# Reading a minibinder interface, mutation by mutation

The target is a metallo-beta-lactamase domain-containing protein from Bacilli, possibly a single domain of it: MKLTALGVWGGYPTRDAGTTSYLLQSESGFNMLLDCGSRAVTELEHELQPTQLDAVILSHYHEDHIADLGALRQYRQLYPLGQDGWDGMMLPIYGHGENEYEFSKLTLDKVSEGHLYNVENGTKVGPFDITFLKTVHPVVNYAMRIVERRTGQVLIYTGDTGYFDELTDFAKEADLLLADVYFFKDKAKMPNHLSSIEAGQIAKDAKVKKLILTHLPQFGDLDILLTEAKEAAGDAVITDLAVPHKKWQL

The starting design is a minibinder of 67 residues: MTFTEKMIAFLKEQEPGLDEDNARMLVEAAETDDDDEVREALANFMGVDGGPPEFRDAIRDKVREVR

Modelled complex:
């Protein structure tokens, strides 16, 4: 599977990038969006038509992870039937059920349908088997362990989280860990987002192949953030920043 | 209502999607005689440290009200 970064900021967009959104494409051509933050639809359109999405899966309902869902649904509602072969396929949007109001907004009649993911037993989405871990965050957020059945490749997406011990076992031996890293090393032990050294330590202890830092701060030197994470992750882990339209083949 | 129950009710008002298990754990761990420590812990949890003064002030005032 291939991961493409679309939005990489935590909290709010800038002229340079939007907020958390990532395109995951299977070897079989299944197109899944991981979160749909600010500017996700316009950034996605540089990679593929938003009508070509097969599914969306949401970590949680904070604004910076869902801001473009309305735009996405309206794009698919108004895009002319027959244009580029568009048939009006209803978009499945997966989310947790622990916020009934936000979950109910995922369904727009004939356009999109909200799907509860099964946090206890996992959820199948196209070619992917997905298991979940509730994280340390002010609102209910689930980290995802995404396994592509055909290849056995493993992607971990943390969503938003502070550090907790179970993250390391959840990420064990993953091909790619996509982690929320909002803080430099001086802010370690924040109960809502990881620091650079915490994410690096998780990646090292879990023995992941790649660590990708996302949900990035708009202020500070990101080269320092990356260096801090690399030092903690060690030389066995390929550590990188999420940059819009950067791609990683798992 | 206990201090924890009052604080959880207030935090749910501010954040309808609150993870009550995580919030309860933090409020119980941060329960001290020092209001500034509890306020700082709650503000950091809610991501409001360095945020709008009105929201930080609301958390601080609530801690003082319910202690």
């Amino acid at each position: 599977m291939k991961l493409t970064a679309l939005g990489v900021w935590g909290g709010y967009p800038t002229r340079d990038a939007g907020t958390t959104s990532y395109l995951l494409q299977s070897e079989s051509g299944f197109n899944m969006l991981l979160d749909c933050g600010s500017r996700a639809v316009t950034e996605l359109e540089h990679e593929l038509q938003p009508t070509q999405l097969d599914a969306v899966i949401l970590s949680h309902y904070h604004e910076d992870h869902i801001a473009d869902l309305g735009a996405l649904r309206q794009y698919r509602q108004l895009y002319p039937l027959g244009q580029d072969g568009w048939d009006g396929m209803m978009l499945p949007i997966y989310g947790h059920g622990e916020n009934e109001y936000e979950f109910s907004k995922l369904t727009l009649d004939k356009v999109s349908e909200g799907h509860l993911y099964n946090v206890e037993n996992g959820t199948k989405v196209g070619p992917f088997d997905i298991t979940f871990l509730k994280t340390v965050h002010p609102v209910v957020n689930y980290a995802m362990r995404i396994v592509e059945r055909r290849t056995g490749q493993v992607l971990i997406y943390t969503g938003d989280t502070g550090y907790f011990d179970e993250l390391t076992d959840f990420a064990k031996e993953a091909d790619l860990l996509l982690a929320d890293v909002y803080f430099f090393k001086d802010k370690a032990k924040m109960p809502n987002h990881l620091s650079s050294i915490e994410a690096g330590q998780i990646a090292k202890d879990a023995k992941v192949k790649k660590l990708i830092l996302t949900h990035l701060p708009q202020f500070g030197d990101l080269d320092i953030l990356l260096t801090e994470a690399k030092e903690a992750a060690g030389d066995a882990v390929i550590t990188d920043l999420a940059v819009p339209h950067k791609k990683w083949q798992l | 209502m206990t201090f924890t129950e009052k604080m959880i009710a207030f935090l749910k008002e501010q954040e309808p999607g609150l993870d009550e298990d995580n919030a309860r754990m933090l409020v119980e761990a941060a329960e001290t005689d020092d209001d500034d420590e509890v306020r700082e812990a709650l503000a950091n949890f809610m991501g409001v440290d360095g945020g709008p003064p009105e929201f930080r002030d609301a958390i601080r005032d609530k801690v003082r009200e319910v202690r």

The site consists mostly of target loops. One stretch runs from Lys134, on a strand, through Val140, and another comprises Met190, Pro191 and Asn192. His62 and Asn99 also lie at the site. The binder faces this surface with its second and third helices and the loop preceding helix 2.

All structures and outcomes here come from computation, and none has been measured. Each trial is compared with the incumbent, the best design so far, which at first is the starting design.

## 1. F45G

Is the F45G variant predicted to be the better binder? No, it is predicted to be far worse, and the incumbent stays.

The binder's Phe45, on helix 3, rests against the target's His137, Pro138 and Pro191, bridging both stretches of the site. Histidine and proline rings make good partners for an aromatic face. Glycine removes that face and also tends to destabilize helices. Either effect could explain why the variant cannot be placed reliably on the target.

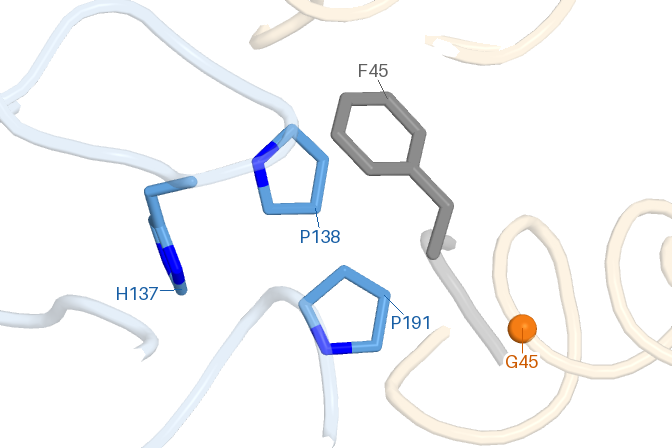
F45G is laid onto the earlier design's pose, with the old side chain in gray, the new residue in orange and the target's His137, Pro138 and Pro191 in blue. Only one of the repeated predictions is pictured each time, with dashes for its possible hydrogen bonds; the description keeps to bonds found in a majority of the models.

## 2. F45Y

If you try F45Y, what would you anticipate for binding? A predicted decline, so Phe45 stays.

Tyrosine keeps the aromatic ring and adds a hydroxyl, yet the binding arrangement becomes uncertain. Perhaps the space among the target's His137, Pro138 and Pro191 offers that hydroxyl neither room nor a partner. The smaller penalty than with glycine suggests that the ring still counts for something.

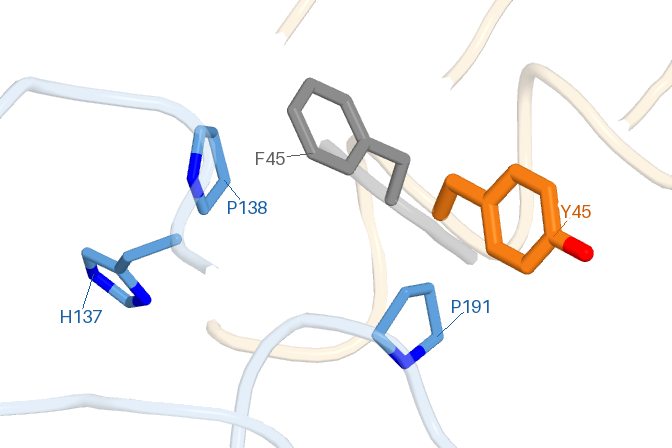
F45Y is overlaid on the earlier pose beside the target's His137, Pro138 and Pro191.

## 3. G17S

Does G17S help or harm binding? It harms it in the prediction, and the mutation is dropped.

The binder's Gly17 sits in a loop and forms a backbone-to-backbone hydrogen bond with the target's Val140. Serine could in principle make the same bond, but the variant has no dependable pose. Glycine allows close approaches and backbone angles that other residues resist, and this loop may rely on either.

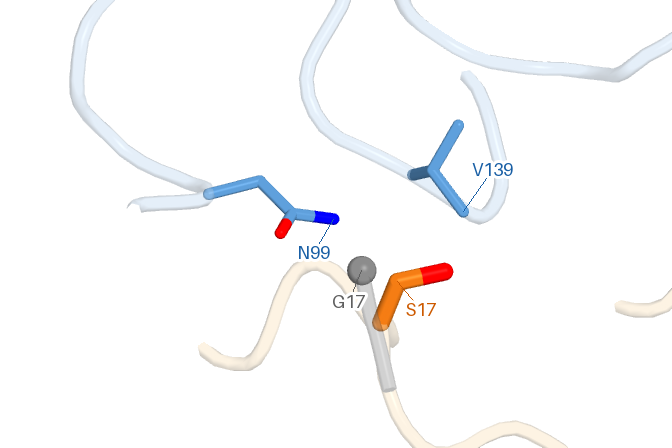
G17S is shown near the target's Asn99 and Val139.

## 4. L26V

Assume L26V is introduced. Is binding predicted to drop? No, it is predicted to rise, and this variant becomes the incumbent.

Leu26, on the binder's helix 2, has no persistent contact with the target, whereas Val26 nestles against the target's Pro191. A shorter side chain thus gains a contact. The compact, branched valine plausibly lets the nonpolar surfaces settle together more snugly.

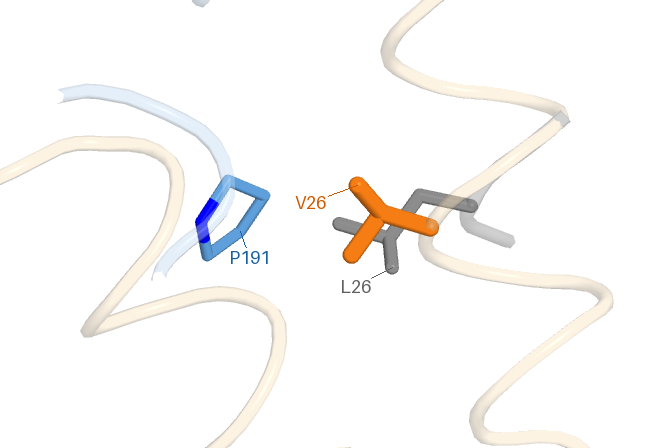
L26V is shown with the target's Pro191.

## 5. N22Q

Following N22Q, how does the binder compare with the incumbent? It is predicted to bind far worse, so Asn22 remains.

From helix 2, the binder's Asn22 hydrogen-bonds to the backbone of the target's Thr135 and His137 and lies against Val136. Glutamine carries the same amide one carbon farther out, and the modelled complex becomes unreliable. Backbone partners have little freedom to adjust, so reach probably matters as much as chemistry here.

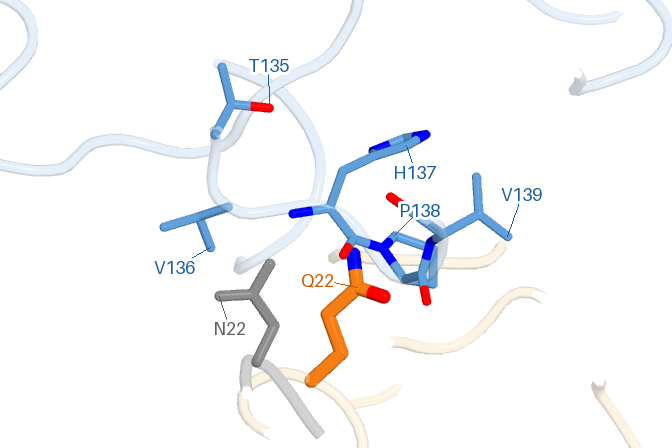
N22Q is superimposed on the earlier pose alongside the target's residues Thr135 through Val139.

## 6. N44M

Is N44M predicted to make a better binder? No, it is predicted to make a far worse one, and it is discarded.

The binder's Asn44, on helix 3, leans on the target's Met190 and hydrogen-bonds through its backbone to Asn192. Methionine might seem a natural neighbour for another methionine, but no trustworthy pose emerges. Its longer side chain may fit poorly where the helix comes close to the target's loop.

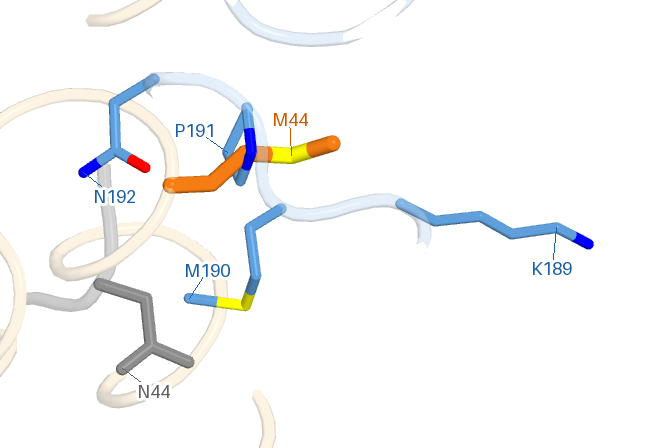
N44M is laid onto the earlier pose next to the target's Lys189, Met190, Pro191 and Asn192.

## 7. G17W

What would you expect from G17W? A steep decline in predicted binding, which leaves the incumbent in place.

In the current incumbent, Gly17 only grazes the target's Asn99, Pro138, Val139 and Val140. With tryptophan there, the binder's placement is unresolved. Serine already hurts and this much bulkier residue hurts greatly, which suggests that light contact need not mean spare room.

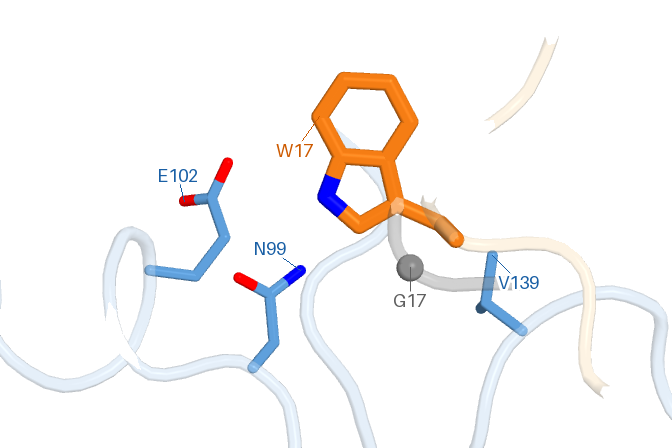
G17W is overlaid on the earlier pose near the target's Asn99, Glu102 and Val139.

## 8. F45R

Does F45R help or harm? It greatly harms predicted binding and is not kept.

Arginine replaces the binder's ring with a flexible, positively charged chain, and the prediction settles on no convincing complex. The target's His137, Pro138 and Pro191 offer no negative charge in return. Burying arginine there would probably cost its interactions with water while also sacrificing the fit of phenylalanine.

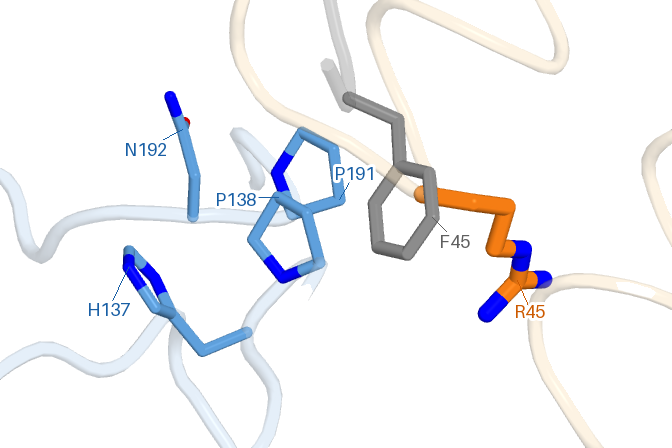
F45R is shown among the target's His137, Pro138, Pro191 and Asn192.

## 9. L18Y

Suppose L18Y is introduced. Is binding predicted to drop? Yes, sharply, so Leu18 stays.

The binder's Leu18 only brushes the target's Pro138 and Val139, and such light contacts hardly explain why tyrosine leaves the pose in doubt. However, it sits between Gly17 and Asp19, whose backbones bond to the target's Val140 and Pro138, respectively, in the starting design. Leucine may help hold that loop in shape.

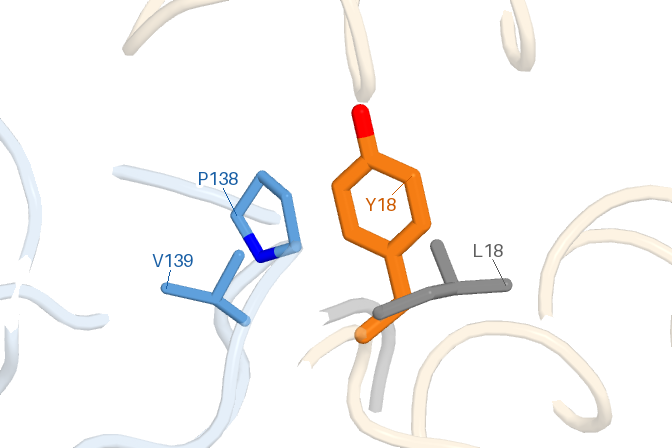
L18Y is shown beside the target's Pro138 and Val139.

## 10. F45Q

How does the F45Q variant compare with the incumbent? It is predicted to bind far worse and is set aside.

Glutamine is uncharged but polar, and it lacks the broad face that the binder's Phe45 presents to the target's His137, Pro138 and Pro191. Again the docking is uncertain. Together with glycine, tyrosine and arginine, this points to a need for a nonpolar group of about phenylalanine's size and shape.

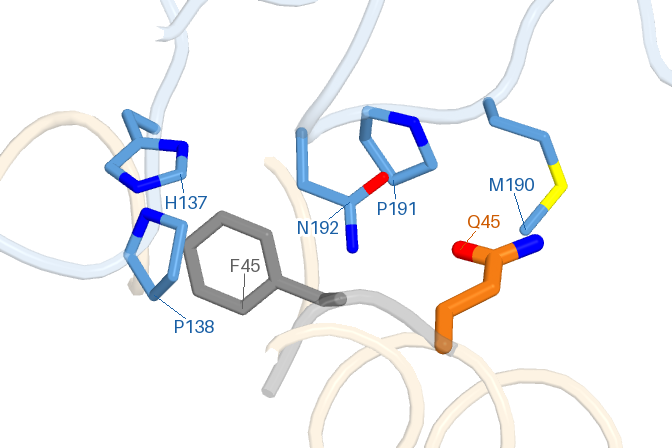
F45Q is superimposed on the earlier pose with the target's His137, Pro138, Met190, Pro191 and Asn192.

## 11. T32S+R39M

Is T32S+R39M predicted to be the better binder? Yes, and both mutations join L26V in the new incumbent.

The binder's position 32 lies in a loop and position 39 on helix 3. Neither touches the target consistently, before or after, so contacts do not explain the gain. Removing a methyl group and a positive charge might affect the binder's own fold, but neither mutation is tested alone, so neither can take the credit.

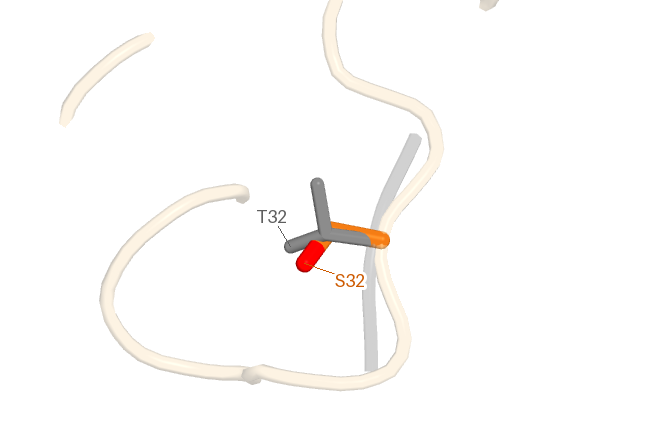
T32S is shown, with no target residue close enough to draw.

## 12. M25R+N44P

If you try M25R+N44P, what would you anticipate? A decline in predicted binding, so neither mutation is carried forward.

On the binder's helix 2, Arg25 skims the target's Val136 just as Met25 does. Pro44 keeps the contact with Met190 and the backbone hydrogen bond to Asn192, and it also reaches Pro191. Elsewhere, however, the binder's Val26 loses the target's Pro191, and Phe45 loses His137.

Those losses may outweigh the local gain. Proline could distort helix 3, although the two mutations' effects cannot be separated.

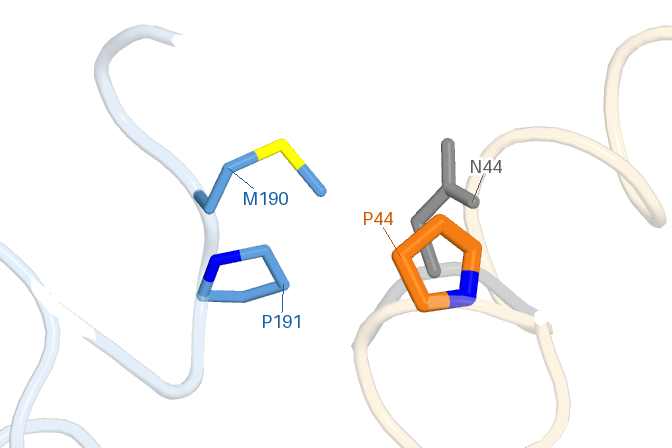
N44P is shown against the target's Met190 and Pro191.

## 13. L18K

Does L18K help or harm binding? It is predicted to harm it badly, and the incumbent stands.

Lysine puts a charge where the binder's Leu18 lightly meets the target's nonpolar Pro138 and Val139, and no reliable arrangement is found. Since both an aromatic and a charged replacement fare poorly, the loop seems to depend on leucine's shape and hydrophobicity.

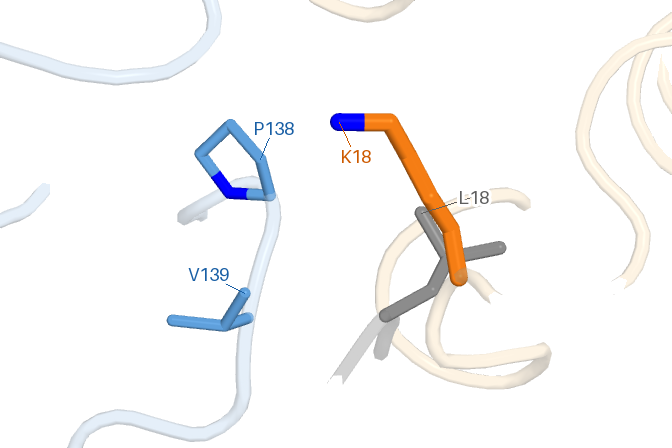
L18K is shown near the target's Pro138 and Val139.

## 14. D49E

Assume D49E is introduced. Is binding predicted to drop? No, it is predicted to stay about level, and the incumbent keeps Asp49.

This binder loop residue forms a salt bridge with the target's Lys187. The longer glutamate gives up the bridge and makes only glancing contact with Met190. The bridge therefore appears to contribute little, as is common for charge pairs exposed to water.

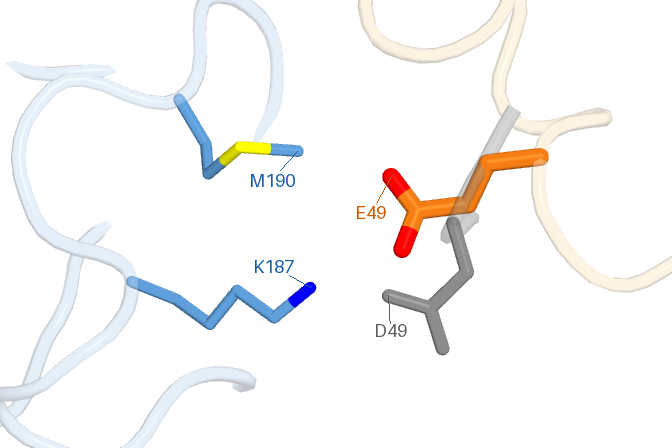
D49E is shown with the target's Lys187 and Met190.

## 15. F55R

Following F55R, how does the binder compare with the incumbent? It is predicted to bind better and takes over as the incumbent.

Position 55, on the binder's helix 4, has no lasting target contact as either phenylalanine or arginine, so the interface offers no direct explanation. Exchanging a nonpolar ring for a charged side chain might act through the binder's fold or overall charge.

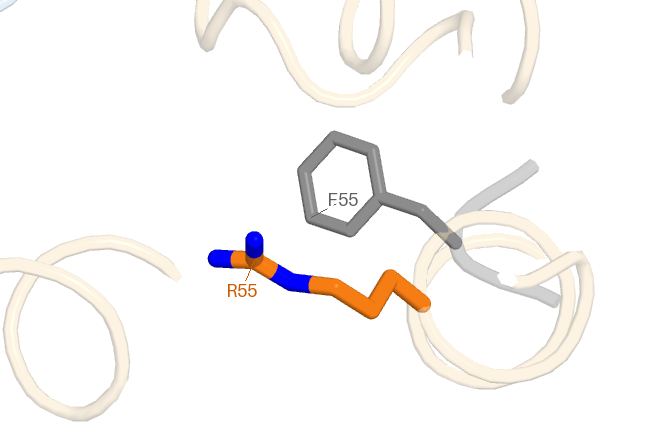
F55R is shown, with no target residue near enough to appear.

## What this target wants from a binder

The best design overall carries L26V+T32S+R39M+F55R: MTFTEKMIAFLKEQEPGLDEDNARMVVEAAESDDDDEVMEALANFMGVDGGPPERRDAIRDKVREVR

It is predicted to bind far better than the starting design, and its interface is modelled with confidence.

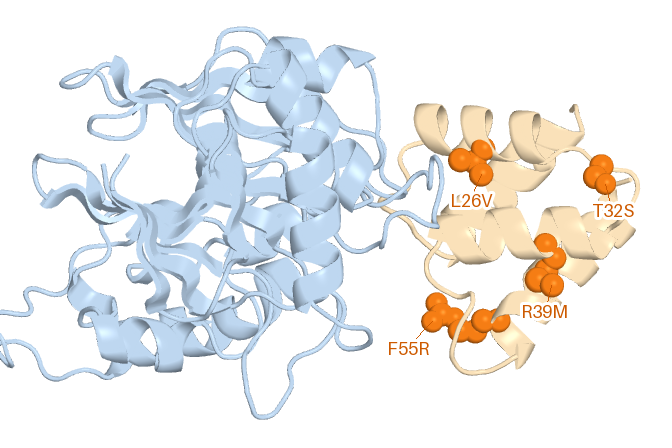
The final complex has the target in pale blue, the binder in pale orange and the side chains that differ from the start as orange spheres.

The predictions favor nonpolar packing around the target's His137, Pro138 and Pro191. The binder's Phe45 meets that patch, and compact Val26 adds contact with Pro191. Beside it, Asn44 lies against the target's Met190 and bonds through its backbone to Asn192.

They also favor close hydrogen bonding along the target's backbone. The binder's Gly17 pairs with Val140, Asp19 with Pro138, and the short amide of Asn22 with Thr135 and His137, while Leu18 probably supports the loop. The binder's acidic Asp19 and Asp21 form salt bridges with the target's Lys134, and Glu15 rests against Val139, though no trial tests these side chains.

Away from the target, the predictions favor Arg55 and the pairing of Ser32 with Met39, and they show little preference between aspartate and glutamate at 49. They argue against adding a side chain at binder position 17, placing tyrosine or lysine at 18, lengthening the amide at 22, using methionine at 44, combining Arg25 with Pro44, or exchanging Phe45 for something tiny, polar or charged.